# Shaping an antibody Fv against ThiS

Target, the bacterial sulfur carrier protein ThiS: MQVQVNSEKIEIEEGLTIDKFFFSYANKEARGVALAVNDSVVSRKDWAQTVLHENDRILIITATQGG

Starting Fv, with heavy chain (HC) and light chain (LC): VH: QVQLVQSGSELKKPGASVKVSCKASGYTSTGLDMHWVRQAPGQGLEWMGWISDYKGDSTYADDFKGRFVFSLDTSVSTAYLQISSLKAEDTAVYYCAREDDTIIELGYWGQGTLVTVSS VL: DIVMTQSPLSLPVTPGEPASISCKSSQSLRSGVDGLDKQAWYLQKPGQSPQLLIYWASFKASGVPDRFSGSGSGTDFTLKISRVEAEDVGVYYCKQDYKLVAFGQGTKLEIK

Folding the sequences together gives this model.
Amino acid sequence: MQVQVNSEKIEIEEGLTIDKFFFSYANKEARGVALAVNDSVVSRKDWAQTVLHENDRILIITATQGG
Amino acid sequence: QVQLVQSGSELKKPGASVKVSCKASGYTSTGLDMHWVRQAPGQGLEWMGWISDYKGDSTYADDFKGRFVFSLDTSVSTAYLQISSLKAEDTAVYYCAREDDTIIELGYWGQGTLVTVSS
Amino acid sequence: DIVMTQSPLSLPVTPGEPASISCKSSQSLRSGVDGLDKQAWYLQKPGQSPQLLIYWASFKASGVPDRFSGSGSGTDFTLKISRVEAEDVGVYYCKQDYKLVAFGQGTKLEIK
Repeated sequence: MQVQVNSEKIEIEEGLTIDKFFFSYANKEARGVALAVNDSVVSRKDWAQTVLHENDRILIITATQGG
Repeated sequence: QVQLVQSGSELKKPGASVKVSCKASGYTSTGLDMHWVRQAPGQGLEWMGWISDYKGDSTYADDFKGRFVFSLDTSVSTAYLQISSLKAEDTAVYYCAREDDTIIELGYWGQGTLVTVSS
Repeated sequence: DIVMTQSPLSLPVTPGEPASISCKSSQSLRSGVDGLDKQAWYLQKPGQSPQLLIYWASFKASGVPDRFSGSGSGTDFTLKISRVEAEDVGVYYCKQDYKLVAFGQGTKLEIK
């Protein structure tokens, strides 16, 4: 299925939860990271239970940006 | 709920050392990291730096490179600030603070530790 | 280093009246990666630790009353209180975490 991540459209596995999506997408720990789906920030405790859908808009937000 | 509990106030003479502790408790899904913030009497907030348990990473603001040392003991979820060769100008409240892991802003603050250095 | 400059530094307010605090950064705080301004507002009430009010310039932290709002982008940020209450007294701090962390000097809000 297709989703948008920080203005880039990508193909992902259907039925992924946010935690599994992030692990495969970022290939690192979610330390210092916030995530929004369709302009709504998702609480870290809800990542494992929140399923992504076709055409979801995902914003990955990091604490350190200057680089 | 995440809580940060700091050690009690300290009264020290110039040239001594002090070690402030900050114990984290409550739900957290990731390792241990901590920011330290100083507030001199009647003054504003001053970021001192931060430390993470990932490969012992730490960053000190320029004014805090030297006598100020951050450390962690992950076995007891505790961060430490050690100040050596204390000066009267080190008199301040020292806060530990931790990012809220949902919004990555400093959402959790300890109660502060007053360190008084007087001759 | 990024310098955060607040104005005014002292803000006496009559209860029920609006209040506005300005914060200016020496560099843009807007991330090119996520498009968010890495700017926050904190309140330190007398005798208390700082508490987060606003993050990413305009997002209200949990439990913050609706009378508080943040706005601005890039280098210019504003905190507004639509109707000041007695419990709002304290020192308000602007913060950036775009590059390291820096606080503004603080704005002391007092009831006159």

Numbering is sequential along each chain and follows no antibody scheme. Binder residues carry an HC or LC label, and unlabelled residues belong to ThiS.

The site centres on a largely hydrophobic face formed by Gly32 to Ala34, Val41 and Leu59 to Ala63. HC Ile104, LC Leu36 and LC Trp56 initially rest there, while other HC residues make polar contacts with Arg31 and Arg44. The target's tail runs from Thr64 to Gly67.

All structures and binding outcomes here are computed predictions, without experimental support. Each mutant is built on the working design, the best one so far, and compared with it.

## The face around Ile61

Relative to the starting design, is HC p.Glu99Asn + HC p.Ile104Leu + LC p.Phe59Trp a tighter or a looser binder?

Result: Predicted to be far tighter, so this mutant becomes the working design. LC Phe59 had no lasting contact, whereas the larger tryptophan reaches Ala36, Asp39, Val41 and Leu59. HC Leu104 covers the same patch as isoleucine, and HC Asn99 removes a charge that only grazed Ala63. Added nonpolar burial plausibly helps, though the three substitutions share the credit.

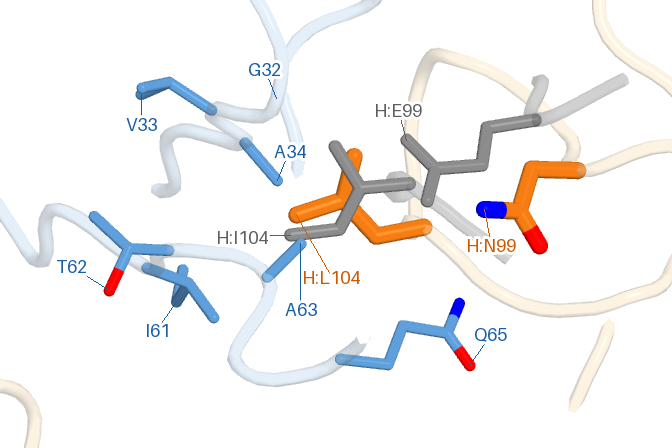
HC p.Ile104Leu and HC p.Glu99Asn near Gly32 to Ala34, Ile61 to Ala63 and Gln65, with old side chains gray, new ones orange and target residues blue. The close-ups each come from a single predicted structure, whose polar contacts are dashed; only those that persist from model to model count as bonds in the text.

Which way does affinity move with HC p.Ile103Val + HC p.Leu104Ile + LC p.Leu100Ile?

Result: Downward, in the prediction. Shortening HC Ile103 leaves it only brushing Val41, and isoleucine at HC 104 loses Val33. LC 100 stays marginal beside Gln65. Looser CDR-H3 packing may be the cause.

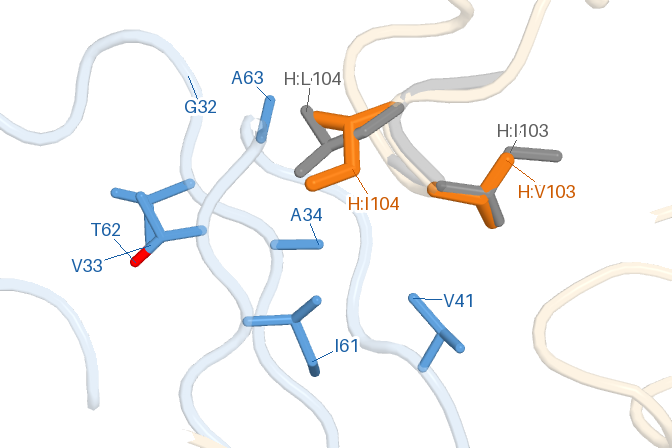
HC p.Leu104Ile and HC p.Ile103Val beside Gly32 to Ala34, Val41 and Ile61 to Ala63.

With LC p.Lys38Phe + LC p.Val101Gln, is binding tightened or loosened?

Result: Tightened, by the look of the model, and both substitutions are kept. LC Lys38 hydrogen-bonded to the Thr62 backbone, while phenylalanine lies against Ile61 and Thr64. LC 101 goes from grazing Gln65 to no stable contact. A ring probably suits this nonpolar surface better than a charge that is costly to strip of water, although neither substitution is tried alone.

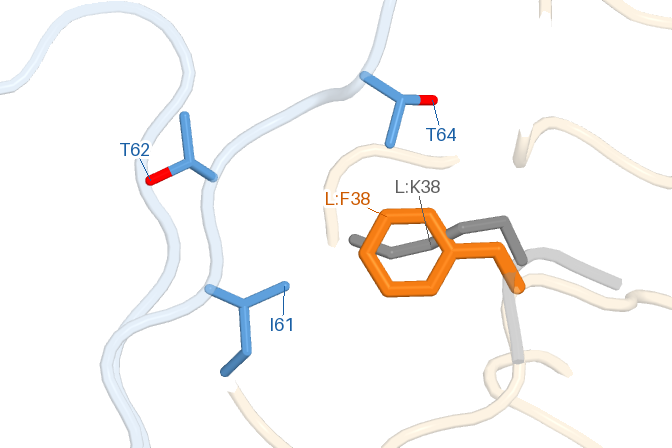
LC p.Lys38Phe with Ile61, Thr62 and Thr64.

## The polar rim

How does HC p.Thr102Asp + LC p.Asp34Asn + LC p.Tyr98Leu compare with the working design?

Result: It is predicted to underperform. HC Asp102 gives up threonine's contact with Val41 but hydrogen-bonds to Ser43 and the Arg44 backbone. LC Asn34 trades contact with Ile61 for a bond to the Ile60 backbone, and LC Leu98 loses the backbone hydrogen bond to Thr64. This mutant alone cannot show which trade is costly.

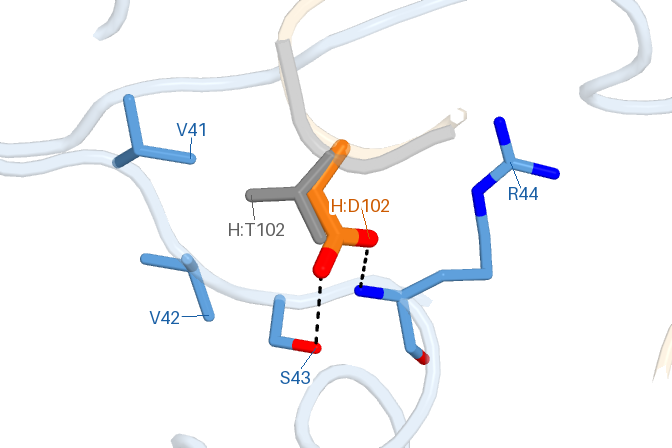
HC p.Thr102Asp beside Val41 to Arg44.

What does LC p.Asp34Asn do to affinity by itself?

Result: It reduces predicted affinity. Asparagine again leaves Ile61, now touching Asn6 and bonding to the Ile60 backbone, and LC Tyr98 loses its bond to Thr64. A new hydrogen bond need not repay the contacts it displaces, and this substitution may explain the previous loss too.

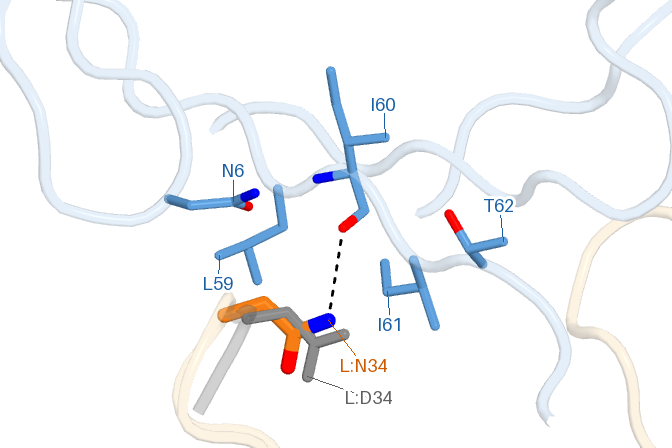
LC p.Asp34Asn with Asn6 and Leu59 to Thr62.

Is HC p.Tyr54Lys + LC p.Leu36Val + LC p.Phe38Leu a tighter or a looser binder than the working design?

Result: Looser, as modelled. HC Lys54 still lies along Arg31 and adds a salt bridge to Glu29, while HC Asp53 loses its bridge to Arg31. LC Val36 keeps Leu59 and Ile61, but LC Leu38 hardly reaches Ile61 or Thr64. Losing the ring's coverage is a likely cost.

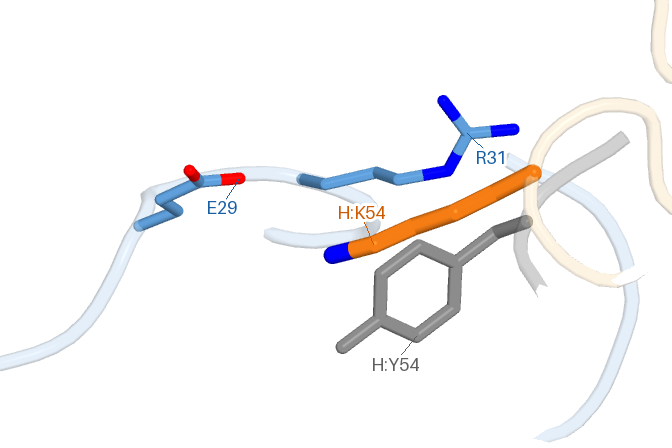
HC p.Tyr54Lys near Glu29 and Arg31.

## CDR-H3 and its surroundings

In which direction does HC p.Tyr54Trp + HC p.Asn99Tyr + HC p.Leu104Val move affinity?

Result: Sharply downward, by prediction. Valine at HC 104 no longer reaches Ile61. HC 99, which skimmed Gly67, now sets a ring against Ala63. HC Trp54 keeps tyrosine's contact with Arg31, though the HC Asp53 salt bridge disappears. Extra bulk elsewhere apparently cannot make up for a short central side chain.

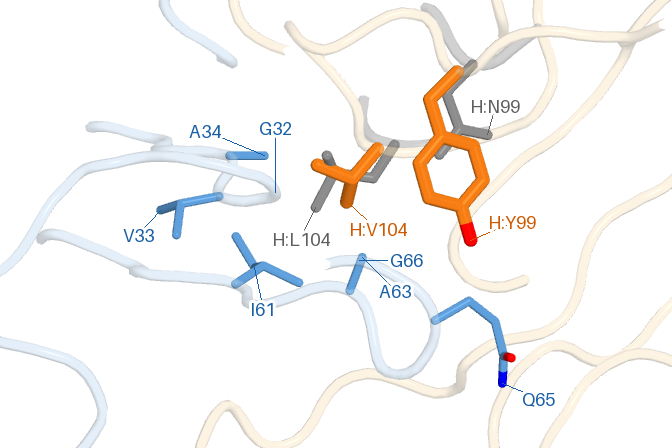
HC p.Leu104Val and HC p.Asn99Tyr among Gly32 to Ala34, Ile61, Ala63, Gln65 and Gly66.

Does HC p.Asn99His + HC p.Thr102Ile tighten or loosen binding?

Result: The model loosens it greatly. HC His99 presses on Gly67, HC Ile102 keeps threonine's partners Val41 and Ser43, and LC Leu36 slips off Leu59. These shifts hardly explain so large a drop. A ring at HC 99 may crowd the tail, or isoleucine may be poorly suited beside polar Ser43.

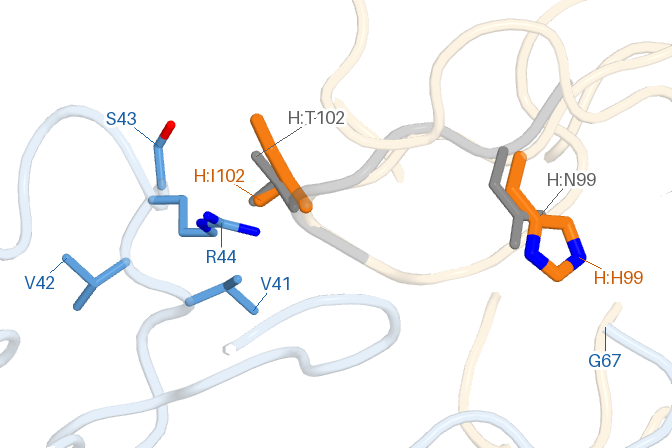
HC p.Thr102Ile and HC p.Asn99His with Val41 to Arg44 and Gly67.

How does HC p.Leu104Ile alone measure up to the working design?

Result: It is expected to bind less well. Isoleucine retains all of leucine's partners and adds Thr62, so the contacts do not explain the loss. The two are isomers, which suggests that shape matters: branching next to the backbone may fit this patch less comfortably.

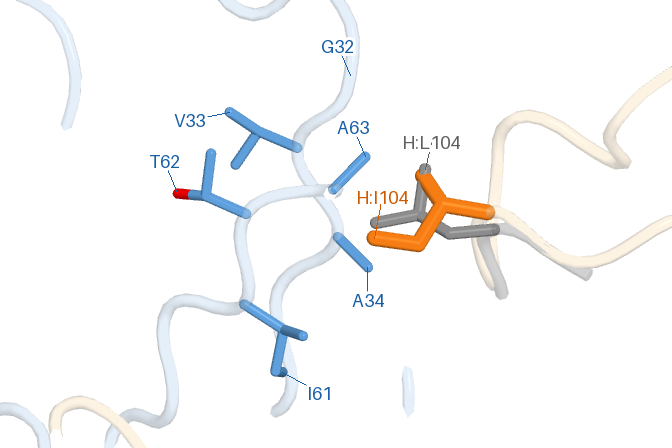
HC p.Leu104Ile against Gly32 to Ala34 and Ile61 to Ala63.

## The central face and the target's tail

What happens to affinity with LC p.Asp34Glu + LC p.Leu100Ile + LC p.Gln101Asn?

Result: Computed affinity falls. LC Glu34 keeps Ile61 and adds a bond to the Thr62 backbone. LC Ile100 turns a glancing contact with Gln65 into packing and a backbone hydrogen bond, and LC Asn101 now brushes Gln65. These apparent gains leave the decline unexplained.

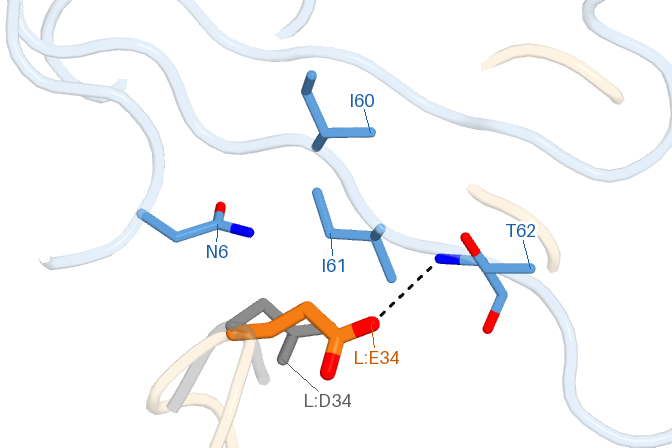
LC p.Asp34Glu with Asn6 and Ile60 to Thr62.

Relative to the working design, does HC p.Tyr54Trp + HC p.Leu104Val + LC p.Tyr98Leu bind more tightly or more loosely?

Result: Far more loosely, in the prediction. HC Trp54 spreads from Arg31 onto Glu29, and LC Leu98 preserves the backbone bond to Thr64. HC Val104 again misses Ile61, making it the leading suspect, though both valine mutants also carry HC Trp54.

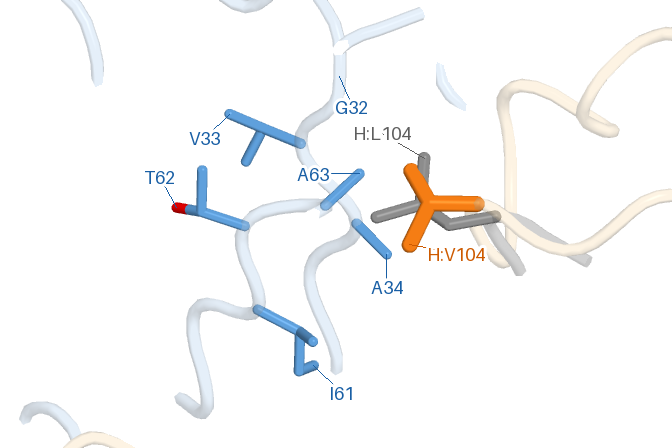
HC p.Leu104Val facing Gly32 to Ala34 and Ile61 to Ala63.

Where does affinity go with HC p.Leu104Phe + LC p.Leu100Asp?

Result: Steeply downward, as computed. Although larger than leucine, HC Phe104 also loses Ile61, perhaps because a flat, rigid ring cannot settle into the same space. LC Asp100 gains a backbone hydrogen bond to Gln65, while the salt bridge from HC Asp53 to Arg31 is lost.

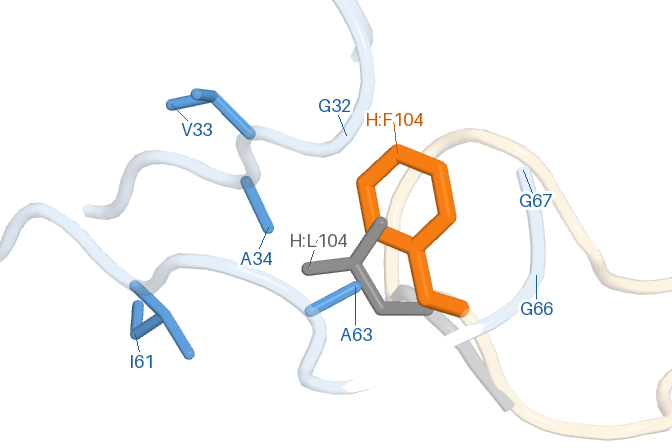
HC p.Leu104Phe with Gly32 to Ala34, Ile61, Ala63, Gly66 and Gly67.

With LC p.Leu100Val, is binding tightened or loosened?

Result: Seemingly neither, according to the model, so the working design stands. Valine, like leucine, only skims Gln65. A side chain so lightly engaged probably has little to lose by shrinking.

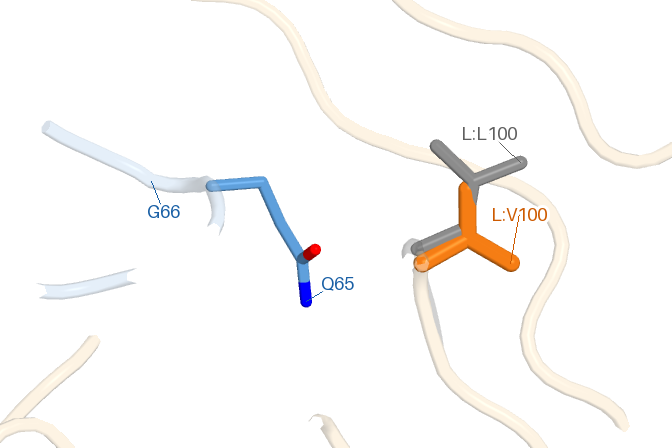
LC p.Leu100Val near Gln65 and Gly66.

How does HC p.Leu104Phe + LC p.Phe38Leu + LC p.Leu100Asn fare against the working design?

Result: It is predicted to do far worse. The complex has no reliable modelled arrangement, so its new contacts cannot be read. HC Leu104 and LC Phe38 both rested on Ile61, and replacing them together may undermine the core.

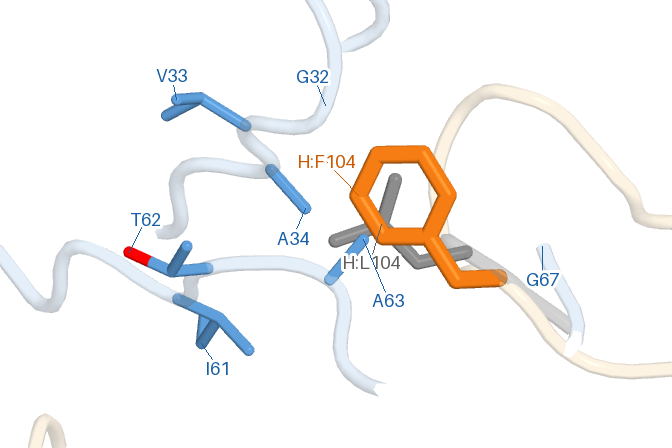
HC p.Leu104Phe with Gly32 to Ala34, Ile61 to Ala63 and Gly67.

## The flanks at Arg31 and Ser43

What does HC p.Tyr54Gln + LC p.Leu100Ser do to affinity?

Result: It leaves predicted affinity about the same, and neither substitution is kept. HC Gln54 lies along Arg31 as tyrosine did and adds a hydrogen bond, while HC Asp53 loses its salt bridge. LC Ser100 drifts clear of Gln65. Both positions appear tolerant, and the bridge seems dispensable.

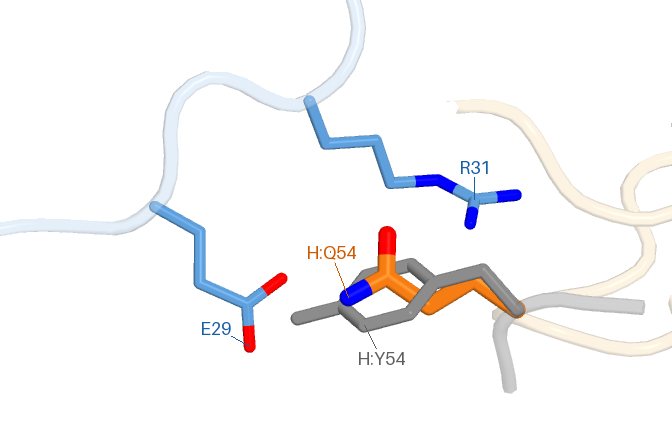
HC p.Tyr54Gln beside Glu29 and Arg31.

Is HC p.Thr102Asp by itself a tighter or a looser binder than the working design?

Result: Tighter, by prediction, and it is carried forward. Aspartate leaves Val41 but stays against Ser43, accepting hydrogen bonds from it and from the Arg44 backbone. A short carboxylate plausibly suits these donors at the start of a helix. LC Tyr55 now covers Val41, LC Trp59 reaches Ser40 and HC His35 meets Gly67, although LC Tyr98 loses its bond to Thr64. The accompanying LC substitutions evidently masked this benefit earlier.

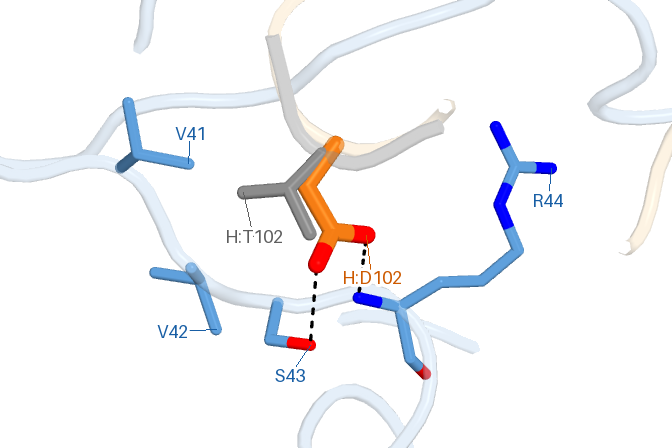
HC p.Thr102Asp with Val41 to Arg44.

## The whole interface

The best design overall carries HC p.Glu99Asn + HC p.Thr102Asp + HC p.Ile104Leu + LC p.Lys38Phe + LC p.Phe59Trp + LC p.Val101Gln. It is predicted to bind far better than the starting Fv, with a confidently modelled interface.

Final sequence: VH: QVQLVQSGSELKKPGASVKVSCKASGYTSTGLDMHWVRQAPGQGLEWMGWISDYKGDSTYADDFKGRFVFSLDTSVSTAYLQISSLKAEDTAVYYCARNDDDILELGYWGQGTLVTVSS VL: DIVMTQSPLSLPVTPGEPASISCKSSQSLRSGVDGLDFQAWYLQKPGQSPQLLIYWASWKASGVPDRFSGSGSGTDFTLKISRVEAEDVGVYYCKQDYKLQAFGQGTKLEIK

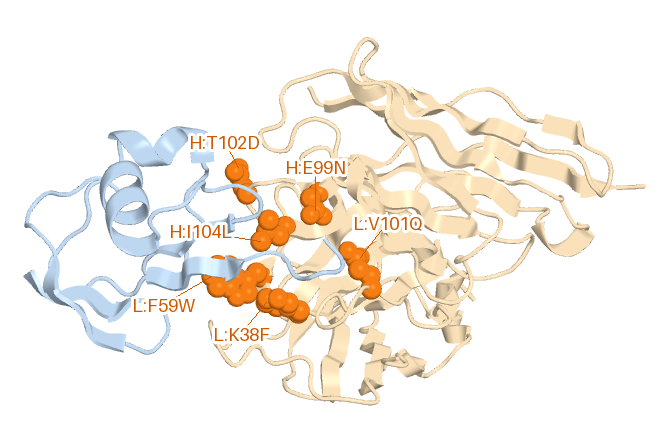
The final complex, with ThiS pale blue, the binder pale orange and side chains that differ from the start as orange spheres.

The predictions favor close hydrophobic coverage of Ile61, Ala34 and Val41. Leucine is the preferred residue at HC 104, supported by HC Ile103, LC Leu36 and LC Trp56. Aromatic rings at LC 38 and LC 59 extend that coverage, though each arrived with other substitutions.

At the rim, they favor aspartate at HC 102, facing Ser43 and Arg44, and retaining aspartate at LC 34. In the final model, HC Asp33 pairs with Arg31, while HC His35, HC Trp47, HC Trp50 and LC Gln101 hold the tail. HC 54 and LC 100 accept some smaller side chains.

They disfavor isoleucine at HC 104 and asparagine at LC 34. On evidence from combined substitutions, they also argue against valine or phenylalanine at HC 104, leucine at LC 38 and rings at HC 99. Above all, they discourage giving up a close fit around Ile61 for extra polar contacts at the edge.